# A minibinder along the helices and loops of ribonuclease VapC

The starting design is a 91-residue minibinder that sits against the bacterial ribonuclease VapC using two helices and a long loop.

Target sequence: MALVIDTGVLYAAMDRSDSAHVACRALLEASTEALVIPSAILPEVDYFVSRHLGPGAMVSLLRDIRRGVFRVENLEPADYPRVEEVIDRYADSDVGFVDAAVLAVVERLGEVKVATLDRRHFSMLRPRHCEALTLLP

Starting binder sequence: MIPDEELSPEERRQRRRDQRHLASLNYQIEALQKGLPLLRAKVVAAYNAGEEPQVSEADDEDGGPEGFTVVIARRLNRILEAQEYLQRLLQ

This is the structural model for those sequences.
């Protein structure tokens, strides 16, 4: 039982000036599922937090990871054929490595939902194990 | 507890989901004992007293100014509620 978290939701939950801040924090508060960060999003998160929130924000996130607030989920060797397929299938829609990696993790964990603000990309993705992902918040 | 052979296929799948959910809740509680033992203790004490946890970002000495301390505490309260429910359901 996991809530897989994409870059946009995690960043918005960290940035009080983000228009989605309140909704994203409420989502994380309300869930009783493990809060799962695909490791593939971490360079994107670092880019945005370092630029907009100052030098301590990424360190604070890493401390929360170390202390068990979030579980980091790495890609496994078996995920890479799926990542390749997704990038190739959706090449015309600008679906890149990070979106494909998030989808692969969601599929491997058997989840039917994902925490993302990128409704454009995630609404078009066709998961293998269900008809469509529920996008939260 | 009703034996598995007396459940429908849908009921057996739901029981397995509930069992996995309870295992996830237990794991999360244990992880917070290792990583944030004082925050965990404060929230558990409030829960056992039937009170809402009174926490602020200041309760985490290592946290940043807009950290997840309040989020964690409110989640843990909901996790404790769900754990209690599932423990009773699966007895």
């Amino acid at each position: 039982m996991a809530l897989v978290i994409d870059t946009g939701v995690l960043y918005a939950a960290m940035d009080r000036s983000d228009s989605a801040h309140v909704a994203c924090r409420a989502l994380l508060e309300a869930s009783t599922e493990a809060l799962v960060i695909p490791s593939a999003i971490l360079p994107e998160v670092d880019y945005f937090v370092s630029r907009h929130l100052g030098p301590g924000a990424m360190v604070s996130l890493l401390r929360d990871i170390r202390r068990g607030v979030f579980r980091v989920e790495n890609l496994e060797p078996a995920d890479y054929p799926r990542v390749e397929e997704v990038i190739d299938r959706y090449a015309d829609s600008d679906v890149g490595f990070v979106d494909a990696a998030v989808l692969a993790v969601v599929e491997r964990l058997g989840e039917v939902k994902v925490a993302t603000l990128d409704r454009r990309h995630f609404s078009m993705l066709r998961p293998r194990h269900c008809e469509a992902l529920t996008l939260l918040p | 507890m009703i034996p598995d052979e007396e459940l429908s296929p849908e009921e057996r799948r739901q029981r397995r989901r509930d069992q996995r959910h309870l295992a996830s809740l237990n794991y999360q509680i244990e992880a917070l004992q290792k990583g944030l033992p004082l925050l965990r203790a404060k929230v558990v004490a409030a829960y056992n007293a039937g009170e809402e946890p009174q926490v602020s970002e200041a309760d985490d000495e290592d946290g940043g100014p807009e950290g997840f301390t309040v989020v964690i505490a409110r989640r843990l309260n909901r996790i404790l509620e769900a754990q209690e429910y599932l423990q009773r359901l699966l007895q």

The binder's helix 3 makes much of the contact. Its F68 rests among target A13, M14, R25 and F70, while its V71, R74 and R75 gather around target E29. Binder helix 1 lies beside target M1, T32 and A34, and the loop reaches target S60, R63 and R67.

All structures and outcomes here are computed, with predicted complexes judged at their interface, and none is measured. Each mutant is built on the best design so far, the incumbent, and compared with it. Replacements always refer to the binder.

## Helices 1 and 3 around the target's 25–35 stretch

Q28→E ranks about the same as the starting design. The glutamine donated a hydrogen bond to the backbone of target T32. Glutamate gives that up, keeps the packing on target A34 and forms a salt bridge with target R71. The exchange appears to be even, and Q28 stays.

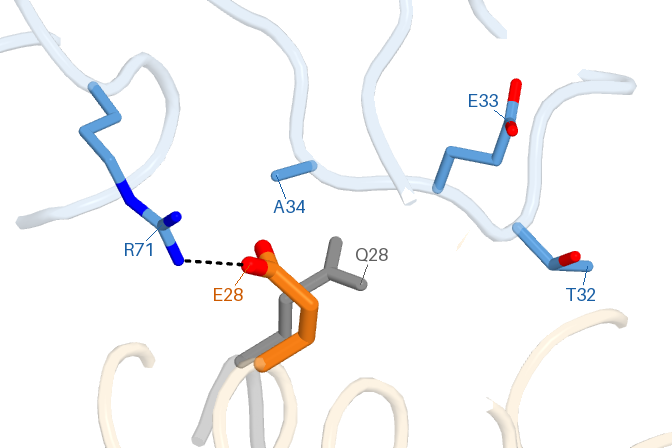
Q28→E beside target T32, A34 and R71, with the old side chain gray, the new one orange and target residues blue. In every panel, a dashed line is a polar contact in that particular model; the description keeps to bonds found in a majority of the models.

V71→Q/R78→F ranks far lower, and the prediction cannot place the binder reliably. Binder V71 sat against target R25, L28 and E29, and binder R78 against target A30. A longer, polar glutamine may suit the valine's niche poorly, though the phenylalanine could also be responsible.

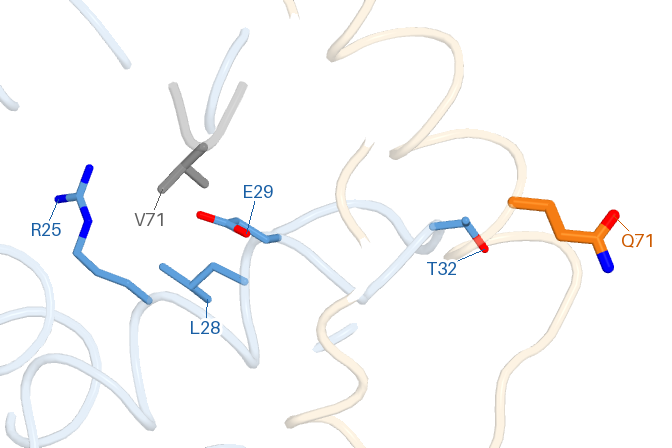
V71→Q, overlaid on the earlier pose, with target R25, L28 and E29.

With R20→Y/H21→F/I72→V/R78→L, the modelled interaction gets much weaker. Binder R20 only grazed target M1, but H21 hydrogen-bonded to target T32, I72 leaned on target V69 and R78 on target A30. The replacements remove polar groups and shorten a packing side chain. With no dependable pose, their effects cannot be separated.

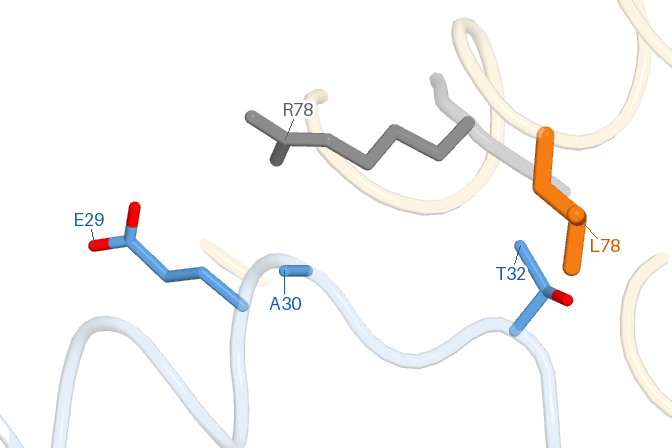
R78→L, overlaid on the earlier pose, near target E29, A30 and T32.

V71→N/R78→H also falls far down the ranking, and its docking is uncertain. Asparagine puts an amide where valine offered hydrocarbon to target L28, while histidine lacks arginine's long reach toward target A30. Either could loosen helix 3.

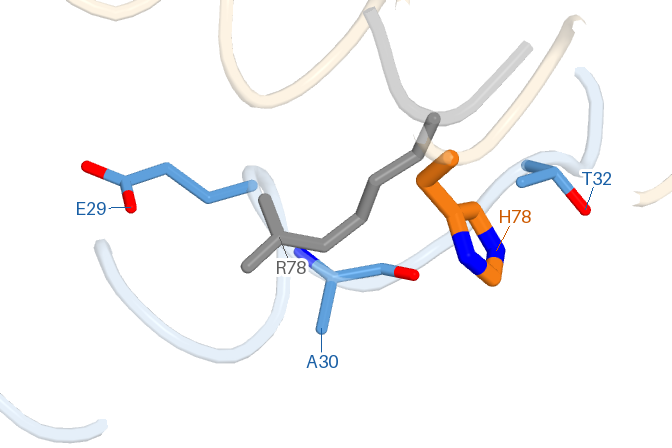
R78→H, overlaid on the earlier pose, near target E29, A30 and T32.

For L25→I/Q28→R/F68→I/I79→V, the modelled interaction is much weaker and no clear binding mode emerges. Binder L25, Q28 and I79 all met target T32, so that contact is altered from several sides. Isoleucine at 68 also removes the ring that lay against target M14 and F70, plausibly leaving a hydrophobic hollow underfilled.

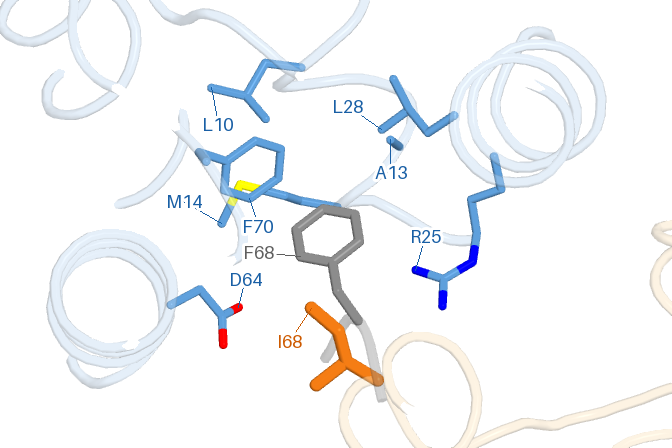
F68→I, overlaid on the earlier pose, among target A13, M14, R25 and F70.

S24→A/V71→L/R74→K/R78→Q ranks far below the incumbent, again without a trustworthy pose. Binder S24 was peripheral, but V71 and R74 both packed on target E29, and R74 formed a salt bridge with it. Leucine stays hydrophobic and lysine stays positive, so shape may matter here, unless the loss of R78 accounts for the drop.

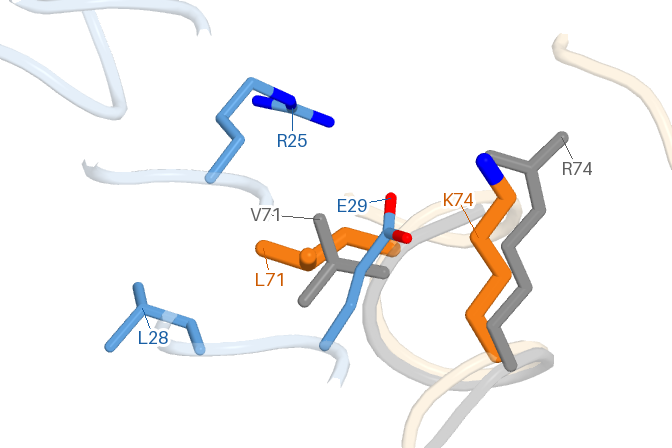
V71→L and R74→K, overlaid on the earlier pose, with target R25, L28 and E29.

R75→K ranks higher. Arginine hydrogen-bonded to the backbone of target L28, S31 and E33. Lysine lets go of L28 but keeps the bonds to S31 and E33, along with the packing on target E29 and L35. Its compact charged tip may fit this cluster of backbone carbonyls more comfortably. Elsewhere, binder S24 settles onto target M1 and F68 onto target D64, while binder G64 loses its backbone bond to target S60. This mutant becomes the incumbent.

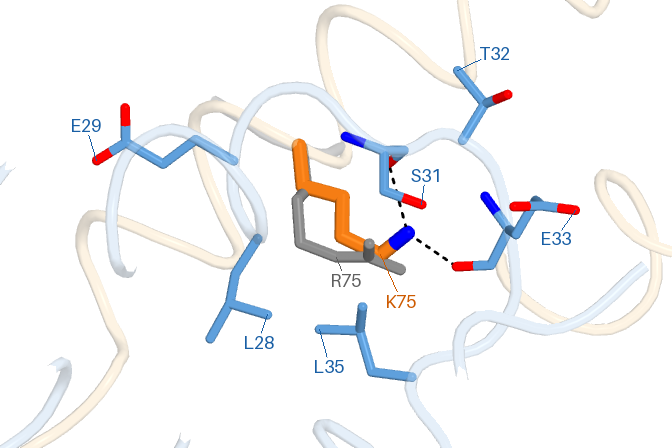
R75→K beside target L28, S31, E33 and L35.

## The long loop and its neighbours

D60→E/G64→T leaves the ranking essentially unchanged. Binder D60 paired with target R67 but also lay near the like charge of target D64. Glutamate leaves both, and binder E61 takes over the salt bridge. The new threonine hydrogen-bonds to target S60, while binder E57 switches from target R25 to R16. The loop seems to trade contacts for no net gain, and neither replacement is kept.

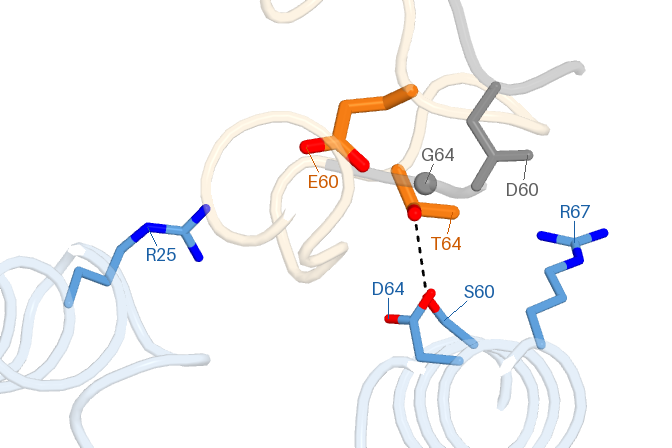
D60→E and G64→T with target S60, D64 and R67.

The modelled interaction gets stronger with H21→F/S24→N/L38→F/E66→H. In the incumbent, binder E66 lay against target M14 and A57. Histidine keeps those contacts, extends to target L53 and hydrogen-bonds to the M14 backbone. A largely neutral ring plausibly suits this nonpolar patch better than a carboxylate.

Meanwhile, binder F21 packs on target M1 and T32, giving up the histidine's hydrogen bond. Binder N24 touches M1 as serine did, and F38 makes no lasting target contact. No single replacement can claim the gain, and all four carry forward.

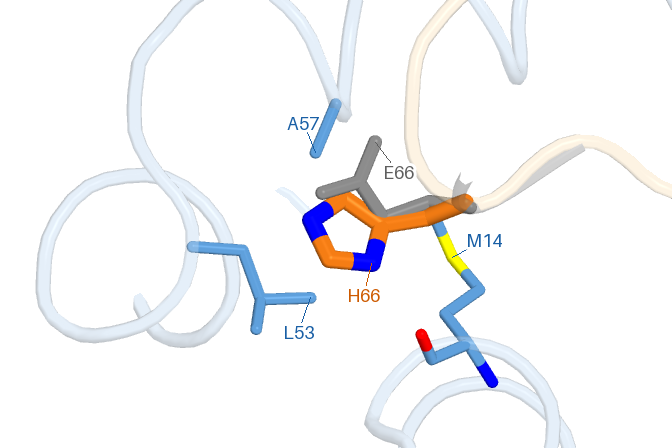
E66→H against target M14, L53 and A57.

L36→Q/E57→S/G64→S/V71→Y ranks much lower, with the binder's position unresolved. The replacements remove binder L36's hydrophobic contact with target R67 and E57's salt bridge to target R25, and may stiffen the loop at 64. Tyrosine is also very bulky for the valine's space beside target L28.

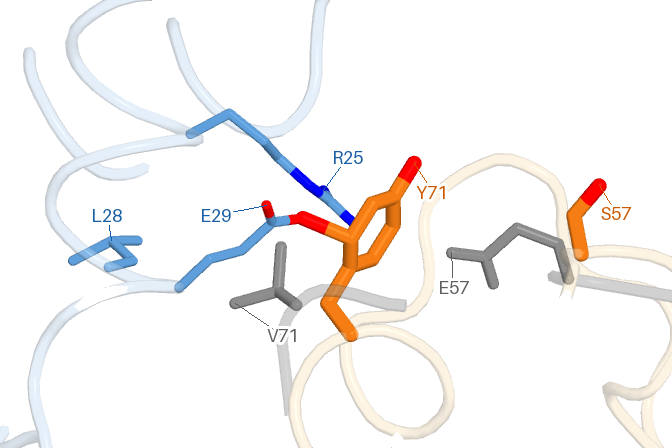
V71→Y and E57→S near target R25, L28 and E29.

## The hydrophobic patch and the rim near target R67

F68→W/I72→T/R74→N/R78→D makes the modelled interaction far weaker and yields no convincing complex. By now, binder F68 nestles among target L10, A13, M14, L28 and F70, where tryptophan may be too large. Threonine adds polarity against target V69. The arginine replacements remove the salt bridge to target E29 and put a negative charge nearby.

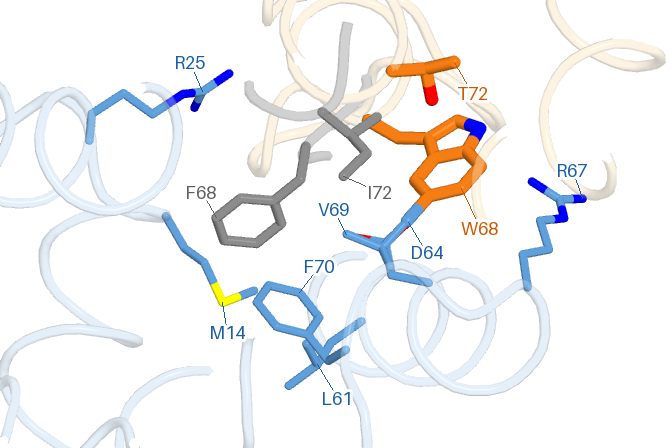
F68→W and I72→T with target M14, V69 and F70.

E5→S/A31→T ranks above the incumbent. Binder position 5 has no stable target contact before or after. Threonine at 31 brushes target G68 as well as the R67 that alanine skimmed. Binder L36 gains packing on target V69, and D60 no longer sits close to target D64's negative charge. However, binder Q28 leaves target A34, and E57 loses its salt bridge to target R25. These small shifts do not clearly explain the gain. Both replacements join the incumbent.

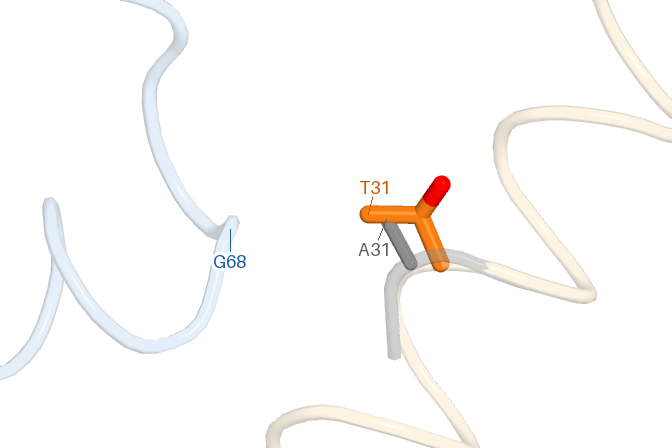
A31→T next to target G68.

L25→D/P65→L/K75→Y/R78→H ranks far lower and has no reliable docking geometry. Aspartate brings charge to a packing contact with target T32, and tyrosine cannot reproduce lysine's bonding to the target S31 and E33 backbone. Losing P65, whose backbone bonds to target S60, may reshape the loop, and R78's contact with target A30 is altered too.

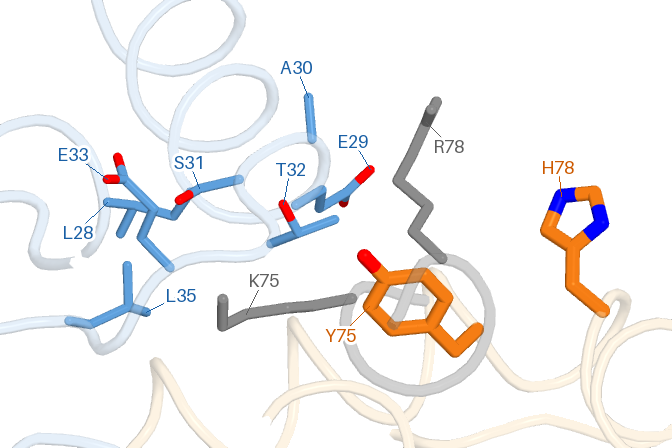
K75→Y and R78→H, overlaid on the earlier pose, with target A30, S31 and E33.

Under R17→W/L25→I/G35→S/I72→V, the modelled interaction weakens sharply and the pose becomes uncertain. Binder R17 and G35 had only glancing contact with target M1 and R67, respectively. Binder L25 and I72 packed on target T32 and V69, so even modest changes of shape there may matter, as may the bulky tryptophan.

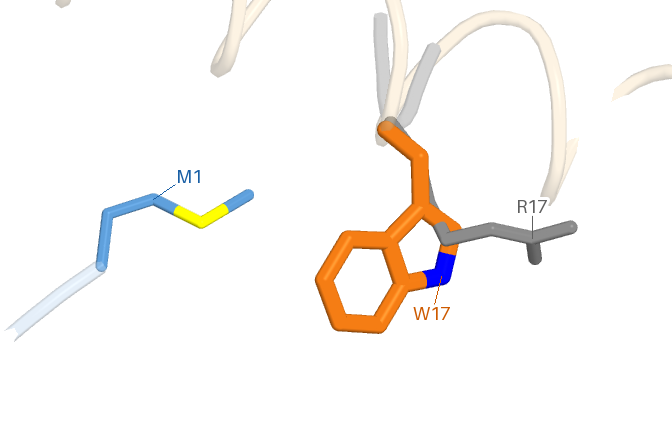
R17→W, overlaid on the earlier pose, near target M1.

L36→G/D60→E drops far below the incumbent, with no settled placement on the target. Binder L36 packed on target R67 and V69, and D60 formed a salt bridge with R67. D60→E was tolerated earlier, which points toward glycine's missing side chain and extra flexibility. That was in a different sequence context, so the inference is tentative.

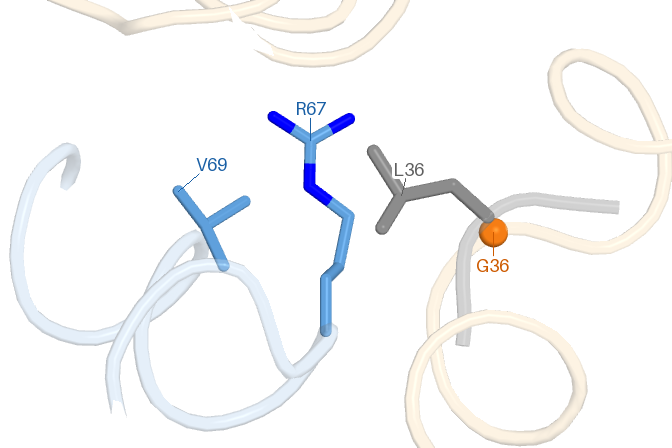
L36→G beside target R67 and V69.

Q28→R/G35→M/R74→I/K75→Q gives a much weaker modelled interaction. Binder R28 bonds to the backbone of target V69 instead of T32, and M35 packs on target R67. Binder I74 still touches target E29 but cannot form a salt bridge. Q75 keeps the backbone bonds to target S31 and E33 but leaves E29. Binder L36 and R78 also lose their hold on target V69 and A30. Removing both positive charges near E29 is a plausible cause, though it is not isolated.

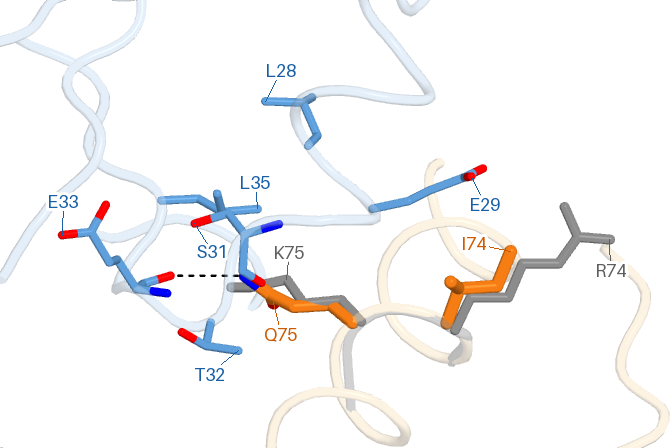
K75→Q and R74→I with target E29, S31 and E33.

Q28→S/G63→W/F68→Y/I79→T ranks far lower, and the prediction finds no dependable arrangement. Serine may be too short to reach the target T32 backbone, and threonine offers T32 less hydrocarbon than isoleucine did. Tryptophan could crowd the loop near target R67, while tyrosine brings a hydroxyl into the hydrophobic hollow.

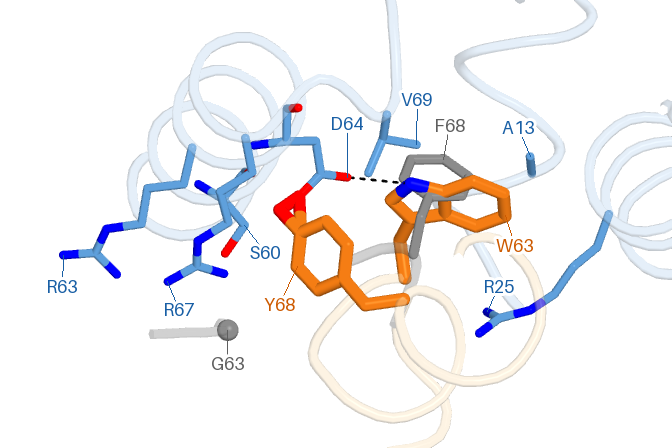
F68→Y and G63→W with target A13, D64 and R67.

R17→M/F21→L/G35→S/L36→Y ranks lower. Binder S35 gains a hydrogen bond to the target R67 backbone, and Y36 adds one to target D64 while keeping leucine's packing. However, binder M17 has no persistent contact and L21 no longer reaches target T32. Binder F68 also loses its packing on target L10 and L28 and its backbone bond to D64. New bonds at the rim apparently fail to offset the lost packing, and the incumbent stays.

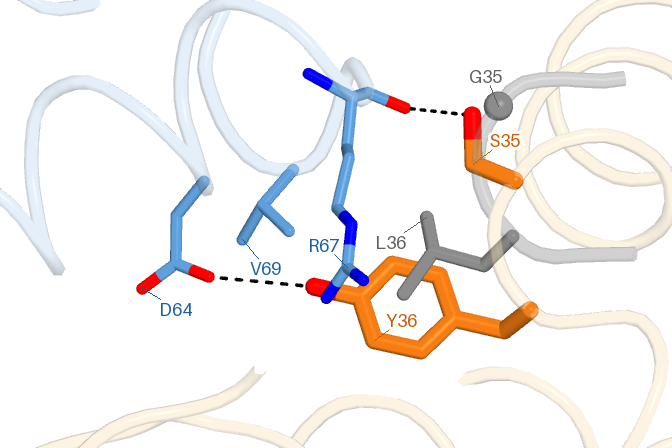
L36→Y and G35→S with target D64, R67 and V69.

## The whole interface

The best design carries E5→S/H21→F/S24→N/A31→T/L38→F/E66→H/R75→K. It ranks far higher than the start, with a confidently predicted interface.

Final binder sequence: MIPDSELSPEERRQRRRDQRFLANLNYQIETLQKGLPFLRAKVVAAYNAGEEPQVSEADDEDGGPHGFTVVIARKLNRILEAQEYLQRLLQ

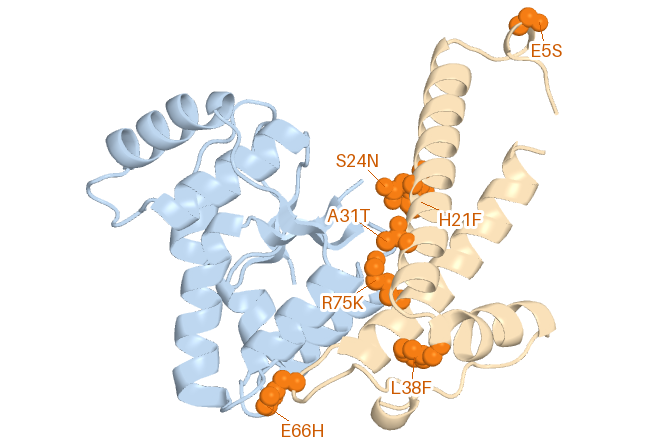
The final complex, with the target pale blue, the binder pale orange and side chains that differ from the start as orange spheres.

The predictions favor a phenylalanine at binder position 68, seated among target L10, A13, M14, L28 and F70. Around it they favor compact hydrophobic residues at 71 and 72, a histidine at 66 against target M14, L53 and A57, and a leucine at 36 against target R67 and V69.

Near target E29, they favor positive side chains: R74 for the salt bridge, K75 for the S31 and E33 backbone, and R78 lying along A30. Lysine over arginine at 75 is the only gain traced to a single replacement. Binder F21, L25 and I79 enclose target T32, while position 28 accepts glutamine or glutamate and the loop tolerates some exchange of polar contacts.

The predictions argue against resizing the side chains at 68, 71 and 72, stripping positive charge from helix 3, or trading central packing for hydrogen bonds at the rim. Those cautions come from combined replacements, so they are firmer for each region than for any one residue.